Designing a minibinder for a ribosome recycling factor domain

The target was the ribosome recycling factor domain-containing protein of a Flavobacteriaceae bacterium.

Target sequence: MNNGESILINIPPLTQERRIELVKLAKSEAENAKVSVRNSRKDANNEIRKSEFSEDIRANYELDIQEITDKYVKKIDSIFSSKEAEILKV

Starting binder sequence: MKRKIKRLLLKLMAGGAFPIIVELNGDEDDPSAASLVAAAKEDPDSEEVQDRMIEFLDSMEDDDD

Here is the predicted structure of the unmutated complex.
């Protein structure tokens, strides 16, 4: 096999194999984003822990941090689901 | 209002999760989104930039159709 131009000539509409590849890339990106959100949650909690806030205020901020990060994780999952459907639809 | 907590989180997400979310959503070629990603990388401590990221994520759409 000597000819990269056979690939160019055969640039197809999305094949099933290519669709699976794109879904895997999108999933990997979604997982990376979720890991980064969770790391940001840990860092935010550490900043709250270092503060001079009272136990009551700190607990409230930690609940808010959890709630907001859970919402962003859910958005990432929703975006991925939409992306997956879009890739497979074509 | 949880704005202070959102700002802290988006500051921490500016170099990681936020650019990935923009790319995953398909907005990396949108000039407004691209400018915001660049601004977040350059100045994640800016409250203006943090607020723009919050609005971007909050306006993405689950319920806002």
């Amino acid at each position: 096999m000597n000819n990269g131009e056979s690939i160019l000539i055969n640039i197809p509409p999305l094949t099933q194999e290519r669709r699976i590849e794109l879904v895997k890339l999108a999933k990997s990106e979604a997982e990376n984003a979720k890991v980064s959100v969770r790391n940001s949650r840990k860092d935010a909690n550490n900043e709250i822990r270092k503060s001079e806030f009272s136990e009551d205020i700190r607990a409230n901020y930690e609940l808010d941090i959890q709630e907001i990060t859970d919402k962003y994780v859910k958005k990432i999952d929703s975006i991925f689901s939409s992306k997956e459907a879009e890739i497979l639809k074509v | 209002m949880k704005r202070k907590i959102k700002r802290l989180l988006l500051k921490l997400m500016a170099g990681g999760a936020f650019p990935i979310i923009v790319e995953l959503n398909g907005d990396e070629d949108d000039p407004s989104a691209a400018s915001l990603v660049a601004a977040a990388k350059e100045d994640p401590d800016s409250e203006e930039v943090q607020d723009r990221m919050i609005e971007f994520l909050d306006s993405m759409e689950d319920d806002d159709d």

All structures and effects on binding were computed predictions, not measurements.

Step 1. The starting design, the first baseline, received L8W, L9S and M60E. In its first helix, Leu8 had touched the target's Ala44, and Leu9 the target's Ser40, Ile65, Ile68 and Thr69; the binder's loop residue Met60 lay against target Ile79. The variant was predicted to behave as a severely compromised binder and was dropped. It could not be placed reliably on the target. Exchanging two greasy side chains for polar ones plausibly hurt, as might the bulky tryptophan.

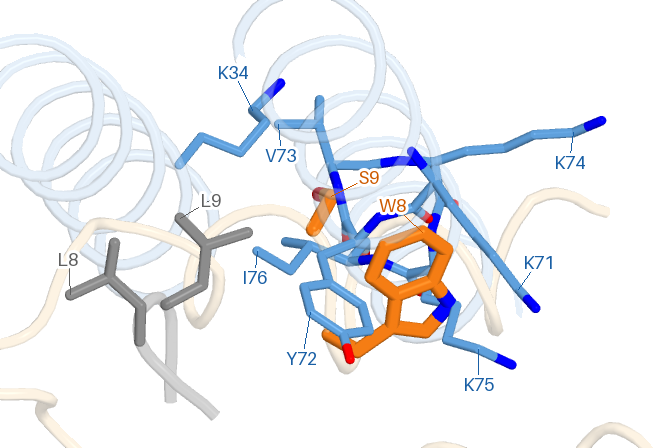
L9S and L8W laid onto the earlier design's pose, with target Lys71, Tyr72, Lys75 and Ile76 (in close-ups, old side chains are gray, new ones orange and target residues blue). In every panel, a dashed line is a polar contact in that particular model; the text counts only contacts that most of the models share.

Step 2. I20L, L57R and D62W came next. The binder's Ile20, in helix 2, had contacted target Glu29, Asn32 and Ala33. Its Leu57, in helix 4, rested on target Tyr72 with a backbone hydrogen bond to Lys75, which the binder's Asp62 only grazed. The mutations produced much weaker predicted binding and were discarded. No trustworthy complex emerged, though arginine near the target's Lys75 may have brought charge repulsion.

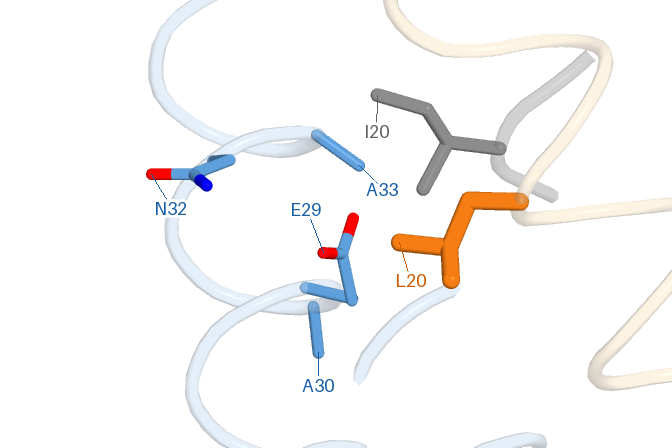
I20L with target Glu29, Ala30, Asn32 and Ala33.

Step 3. This step combined I5A, L12R and D63N. In helix 1, Ile5 had touched target Tyr61, Asp64, Ile65 and Ile68, while Leu12 met target Ser40, Asp43 and Ala44. The binder's Asp63 had no lasting partner. With these mutations the complex was predicted to be more stable, and the variant became the baseline. Arg12 kept leucine's contacts and added a salt bridge to target Glu47, a likely benefit, since arginine offers both a long stem for packing and a charged tip. Ala5 retained only target Asp64, but the binder's Leu8 gained target Ile48 and Ile65. Asn63 remained unengaged.

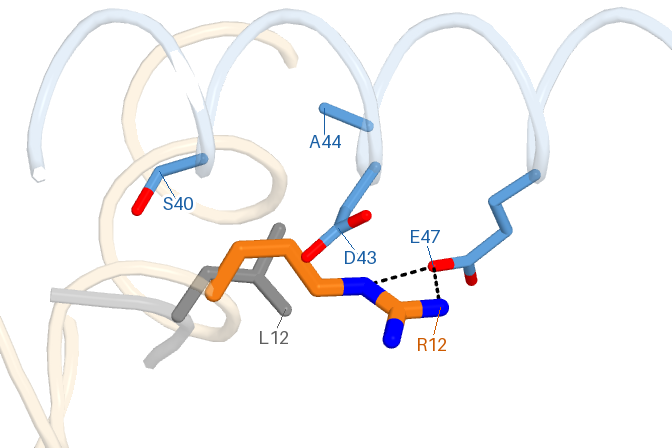
L12R with target Ser40, Asp43, Ala44 and Glu47.

Step 4. G16E and I20Q altered a loop and helix 2. The binder's Gly16 had brushed target Ser36, and Ile20 now rested on target Ala33. The baseline was outperformed in predicted binding, so both mutations were carried forward. Gln20 still covered Ala33 and also hydrogen-bonded to Ser36, suggesting that an amide suited this partly polar patch. Glu16 hardly touched Ser36. Elsewhere, the binder's Ala17 lost a backbone hydrogen bond to that serine, and Asp62 settled against target Lys75.

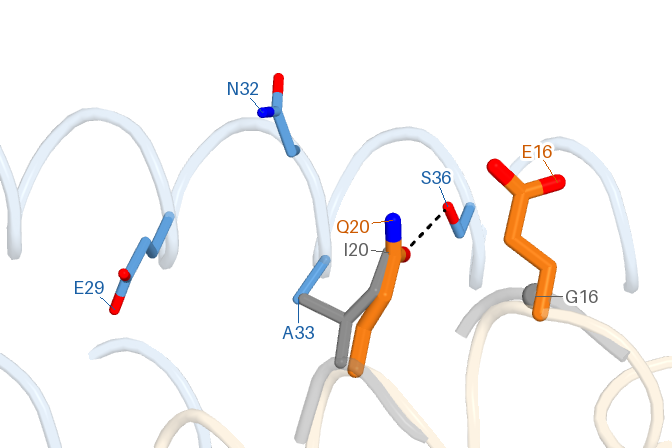
I20Q and G16E with target Glu29, Asn32, Ala33 and Ser36.

Step 5. K4E and L57F changed the binder's Lys4, which lay against target Tyr61, and Leu57, which met target Tyr72 and Lys75. Set against the baseline, the variant's predicted binding was about the same, and it was not adopted. Glu4 still touched Tyr61, while Phe57 kept leucine's interactions and added packing against Lys75. Both positions seemed to have some latitude.

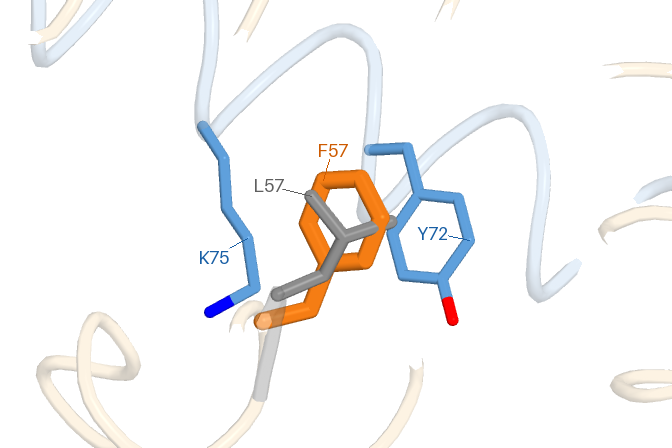
L57F with target Tyr72 and Lys75.

Step 6. Q20N, I21Y and D62H were applied together. The binder's Gln20 had engaged target Ala33 and Ser36, Ile21 touched target Ile76, and Asp62 formed a salt bridge with target Lys75. The predicted binding outcome was a loss, and the baseline stayed. Asn20 preserved glutamine's contacts. Tyr21 spread over target Tyr72, Lys75, Ile76 and Ile79, but His62 lost hold of the target. The missing salt bridge may have outweighed the extra packing, or tyrosine may have crowded the site.

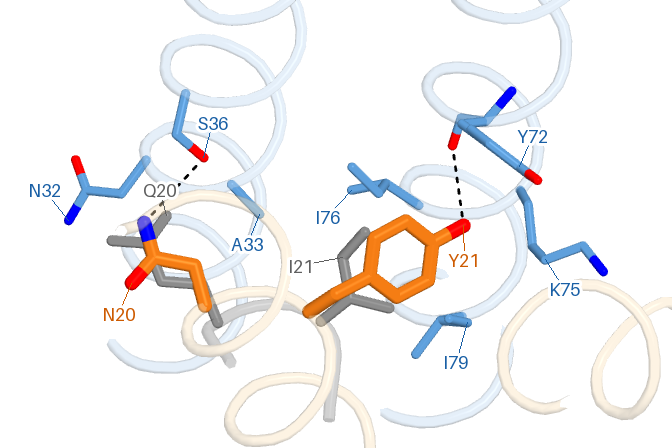
I21Y and Q20N with target Ala33, Ser36, Tyr72, Lys75, Ile76 and Ile79.

Step 7. M13L was paired with L57F. The binder's Met13, in helix 1, had spanned target Ser40 and Tyr72, and Leu57 also touched Tyr72. The variant behaved as a poorer binder in the prediction and was set aside. Phe57 maintained leucine's contacts, whereas Leu13 left Tyr72 for target Ser36 and Val37, keeping Ser40. The binder's Arg12 lost its backbone hydrogen bond to Ser40. Since L57F had been tolerated alongside K4E, suspicion fell on leucine lacking methionine's flexible reach.

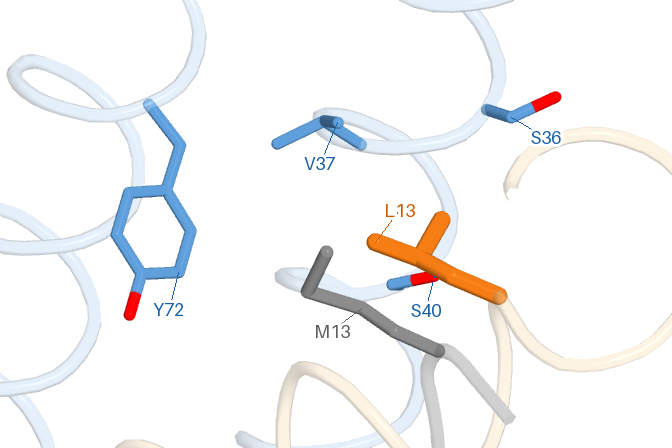
M13L with target Ser36, Val37, Ser40 and Tyr72.

Step 8. The mutations were K2Y, E16S and L24I. The binder's Lys2 had touched target Asp64 and paired with Glu67, and its Glu16 skimmed target Ser36. Leu24, in helix 2, contacted target Ala30, Ile79 and Lys83. The result was far weaker modelled binding, and none was kept. Tyr2 and Ser16 made hydrogen bonds to target Lys71 and Ser40, respectively, but Ile24 lost Ile79. The Lys2 salt bridge disappeared, as did one between binder Lys11 and target Glu47. The new bonds apparently could not repay these losses.

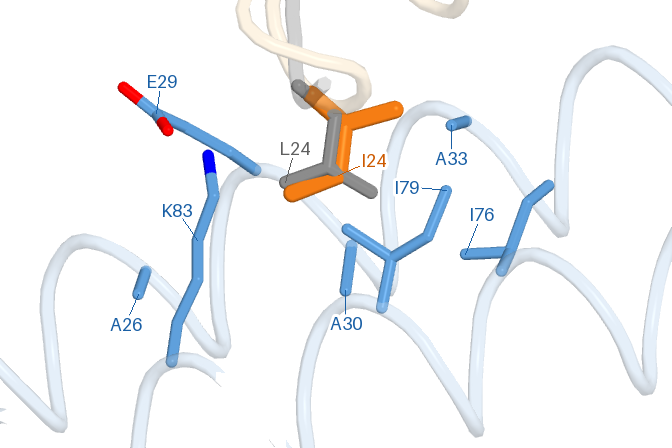
L24I with target Glu29, Ala30, Ile79 and Lys83.

Step 9. L9F, L10F and I54Y introduced aromatic rings. The binder's Leu9 had sat among target Ser40, Arg41, Ile68 and Tyr72; its Leu10 leaned on Tyr72, and Ile54 grazed it. The complex was predicted to be less stable, leaving the baseline unchanged. Phe9 exchanged Tyr72 for target Thr69, Phe10 kept Tyr72, and Tyr54 made only glancing contact. The binder's Met13 lost Tyr72 and Asp62 lost its salt bridge, so the added bulk may have displaced useful neighbours.

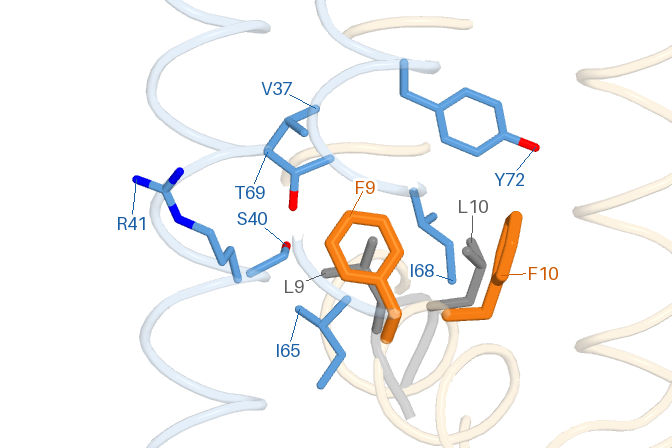
L9F and L10F with target Ser40, Arg41, Ile68, Thr69 and Tyr72.

Step 10. M13Q and L24F replaced the binder's Met13, which touched target Ser40 and Tyr72, and Leu24, which touched target Ala30, Ile79 and Lys83. The baseline remained by far the better predicted binder. The variant had no dependable bound arrangement, so contacts offered no explanation. Glutamine may have been too polar, or phenylalanine too large.

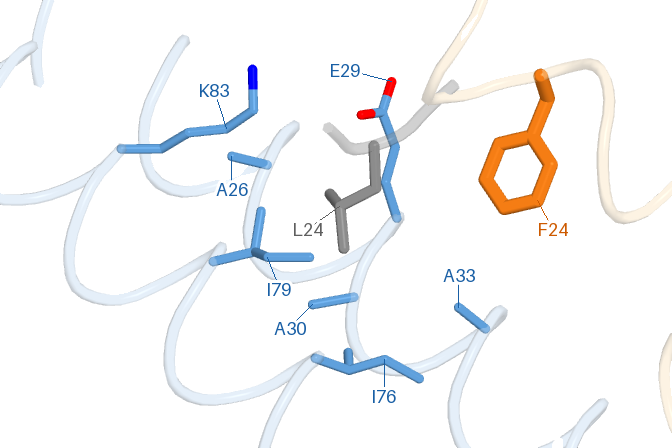
L24F laid onto the earlier design's pose, with target Ala26, Ala30, Ile79 and Lys83.

Step 11. L8Y and L9E changed adjacent leucines in helix 1. Leu8 had contacted target Ala44, Glu47 and Ile48, and Leu9 target Ser40, Arg41, Ile68 and Tyr72. Compared with the baseline, predicted binding was inferior, and the pair was dropped. Tyr8 left Ala44 and reached target Phe53 and Tyr61. Glu9 hydrogen-bonded to target Thr69 but, of leucine's partners, kept only Ser40. Putting a charge in this largely nonpolar site was probably costly.

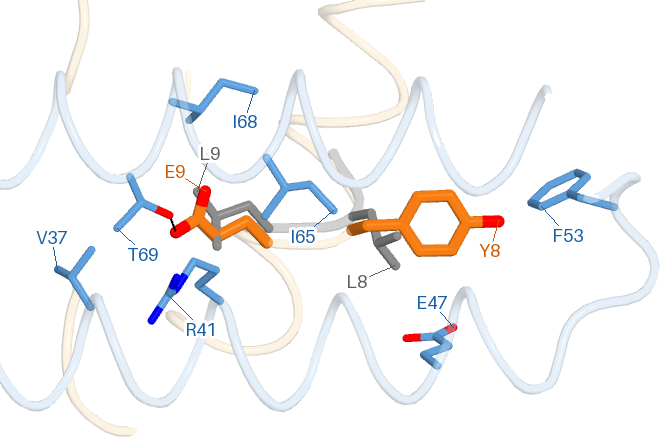
L9E and L8Y with target Arg41, Glu47, Phe53, Ile68 and Thr69.

Step 12. This step brought L8H, D58N and D62E. The binder's Leu8 had covered target Ala44, Glu47 and Ile48, Asp58 hydrogen-bonded to target Tyr72, and Asp62 paired with target Lys75. The computed outcome for binding was a large loss, so the baseline stood. His8 kept Ala44 and Ile48, but Asn58 lost the hydrogen bond and Glu62 disengaged despite its unchanged charge. The binder's Lys11 also lost its bridge to Glu47. These polar losses may have added up.

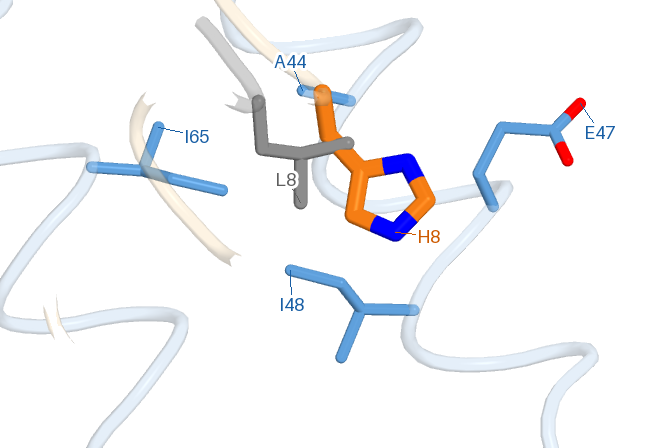
L8H with target Ala44, Glu47, Ile48 and Ile65.

Step 13. L8W and M13N altered the binder's Leu8, beside target Ala44, Glu47 and Ile48, and Met13, beside target Ser40 and Tyr72. The variant was modelled as a badly compromised binder and was discarded. Trp8 left Ala44 and Glu47, reaching target Phe53, Tyr61 and Ile65, while Asn13 hydrogen-bonded to Ser40 but lost Tyr72. The Lys11 salt bridge and Arg12 backbone hydrogen bond also vanished, suggesting that the binder's helix 1 had shifted.

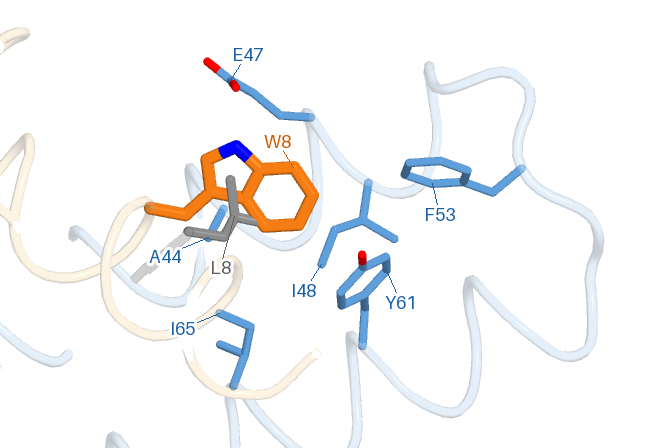
L8W with target Ala44, Glu47, Ile48, Phe53, Tyr61 and Ile65.

Step 14. L8Q and L9Q replaced the binder leucines that faced target Ala44 and Ile48, and Ile68 and Tyr72, respectively. They produced much weaker predicted binding and were not retained. Gln8 scarcely reached Ala44. Gln9 kept target Ser40 and Ile68 and hydrogen-bonded to Thr69, while the Lys11 salt bridge broke again. Amides were probably poor substitutes for hydrophobic packing here.

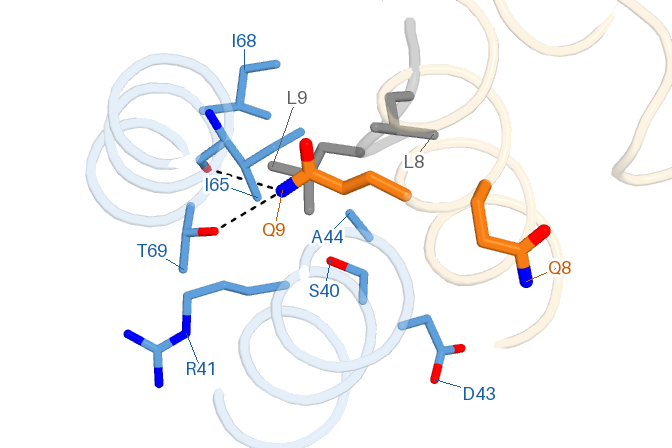
L9Q and L8Q with target Ser40, Arg41, Ala44, Ile68 and Thr69.

Step 15. K6N, L9I and E16D followed. The binder's Lys6 had touched target Ile68, near the like-charged Lys71; Leu9 met target Ser40, Arg41, Ile68 and Tyr72; and Glu16 grazed target Ser36. The complex was expected to be about as stable as before, so the baseline was kept. Asn6 removed the charge conflict and hydrogen-bonded to Tyr72, and Asp16 stayed peripheral. Ile9 traded Ile68 and Tyr72 for target Thr69. Either a similar aliphatic side chain sufficed, or gains and losses cancelled.

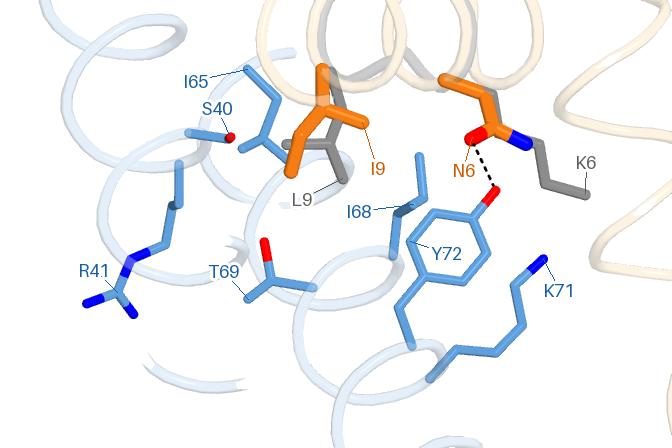
L9I and K6N with target Ser40, Arg41, Ile68, Thr69, Lys71 and Tyr72.

Step 16. M1S, M60I and E61P changed loop residues near the binder's ends. Met1 had touched target Tyr61, Met60 now made only a backbone hydrogen bond to target Lys75, and Glu61 had no steady partner. The variant outperformed the baseline in predicted binding and replaced it. Ile60 kept that bond and added packing against target Ile79. Ser1 and Pro61 merely brushed target Asp64 and Ser78, respectively. The hydrophobic contact plausibly helped, and proline may have stiffened the loop.

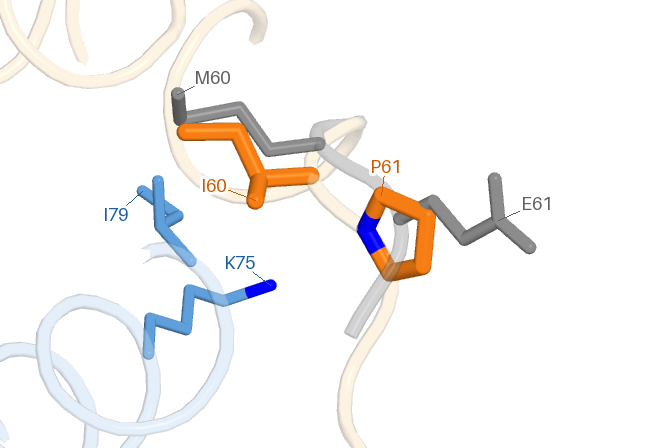
M60I and E61P with target Lys75 and Ile79.

Step 17. R12N, M13V and D62E were tested. The binder's Arg12 and Asp62 had formed salt bridges with target Glu47 and Lys75, respectively, and Met13 spanned target Ser40 and Tyr72. Against the baseline, modelled binding was far inferior, and the variant was dropped. Asn12 offered Glu47 only a hydrogen bond, Val13 barely reached Ser40, and Glu62 touched Lys75 without a salt bridge. Losing both charge pairs and the methionine packing probably accounted for the decline.

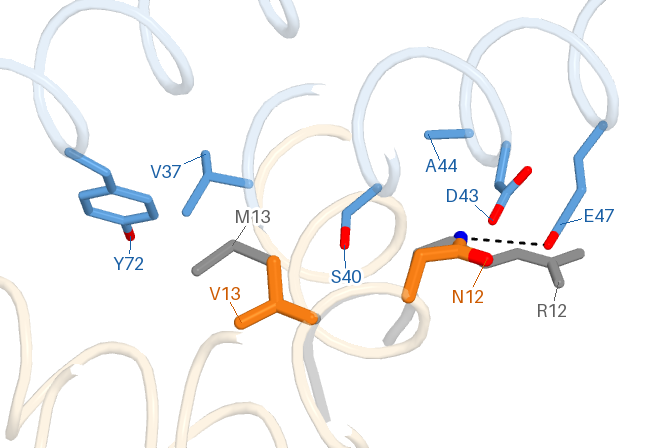
R12N and M13V with target Ser40, Asp43, Ala44, Glu47 and Tyr72.

The best design came from step 16 and carried M1S, I5A, L12R, G16E, I20Q, M60I, E61P and D63N. Its interface was confidently modelled, and its predicted binding was far better than at the start.

Final binder sequence: SKRKAKRLLLKRMAGEAFPQIVELNGDEDDPSAASLVAAAKEDPDSEEVQDRMIEFLDSIPDNDD

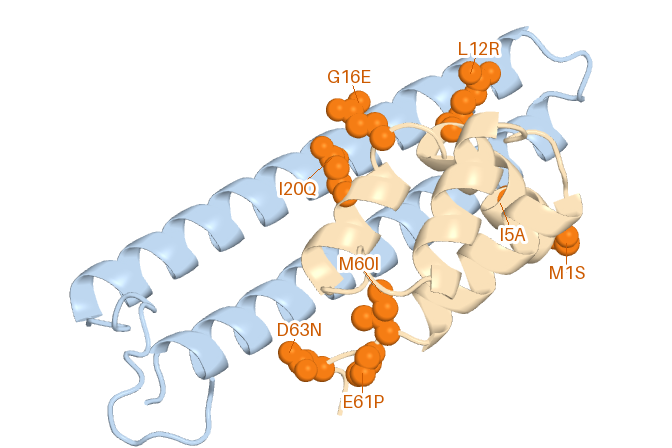
The final complex, with the target pale blue, the binder pale orange and side chains that differ from the start as orange spheres.

Because mutations always came in groups, the preferences at single positions remained inferences. The predictions favored a hydrophobic core on the binder's helix 1: leucine at 8 against target Ala44 and Ile48, leucine or perhaps isoleucine at 9 beside target Ser40 and Arg41, and methionine at 13 reaching target Tyr72. Further along, they favored binder Leu24 and Ile60 against target Ile79, and leucine or possibly phenylalanine at 57 against Tyr72.

Around that core, the predictions favored matched polar groups: binder Lys11 and Arg12 for target Glu47, Lys2 for target Glu67, Gln20 for target Ser36, and Asp62 for target Lys75. They argued against polar or aromatic replacements at binder positions 8 and 9, replacing Met13 or Leu24, and even lengthening Asp62 to glutamate. New hydrogen bonds or broader contact generally failed to improve predicted binding when existing packing and salt bridges were given up.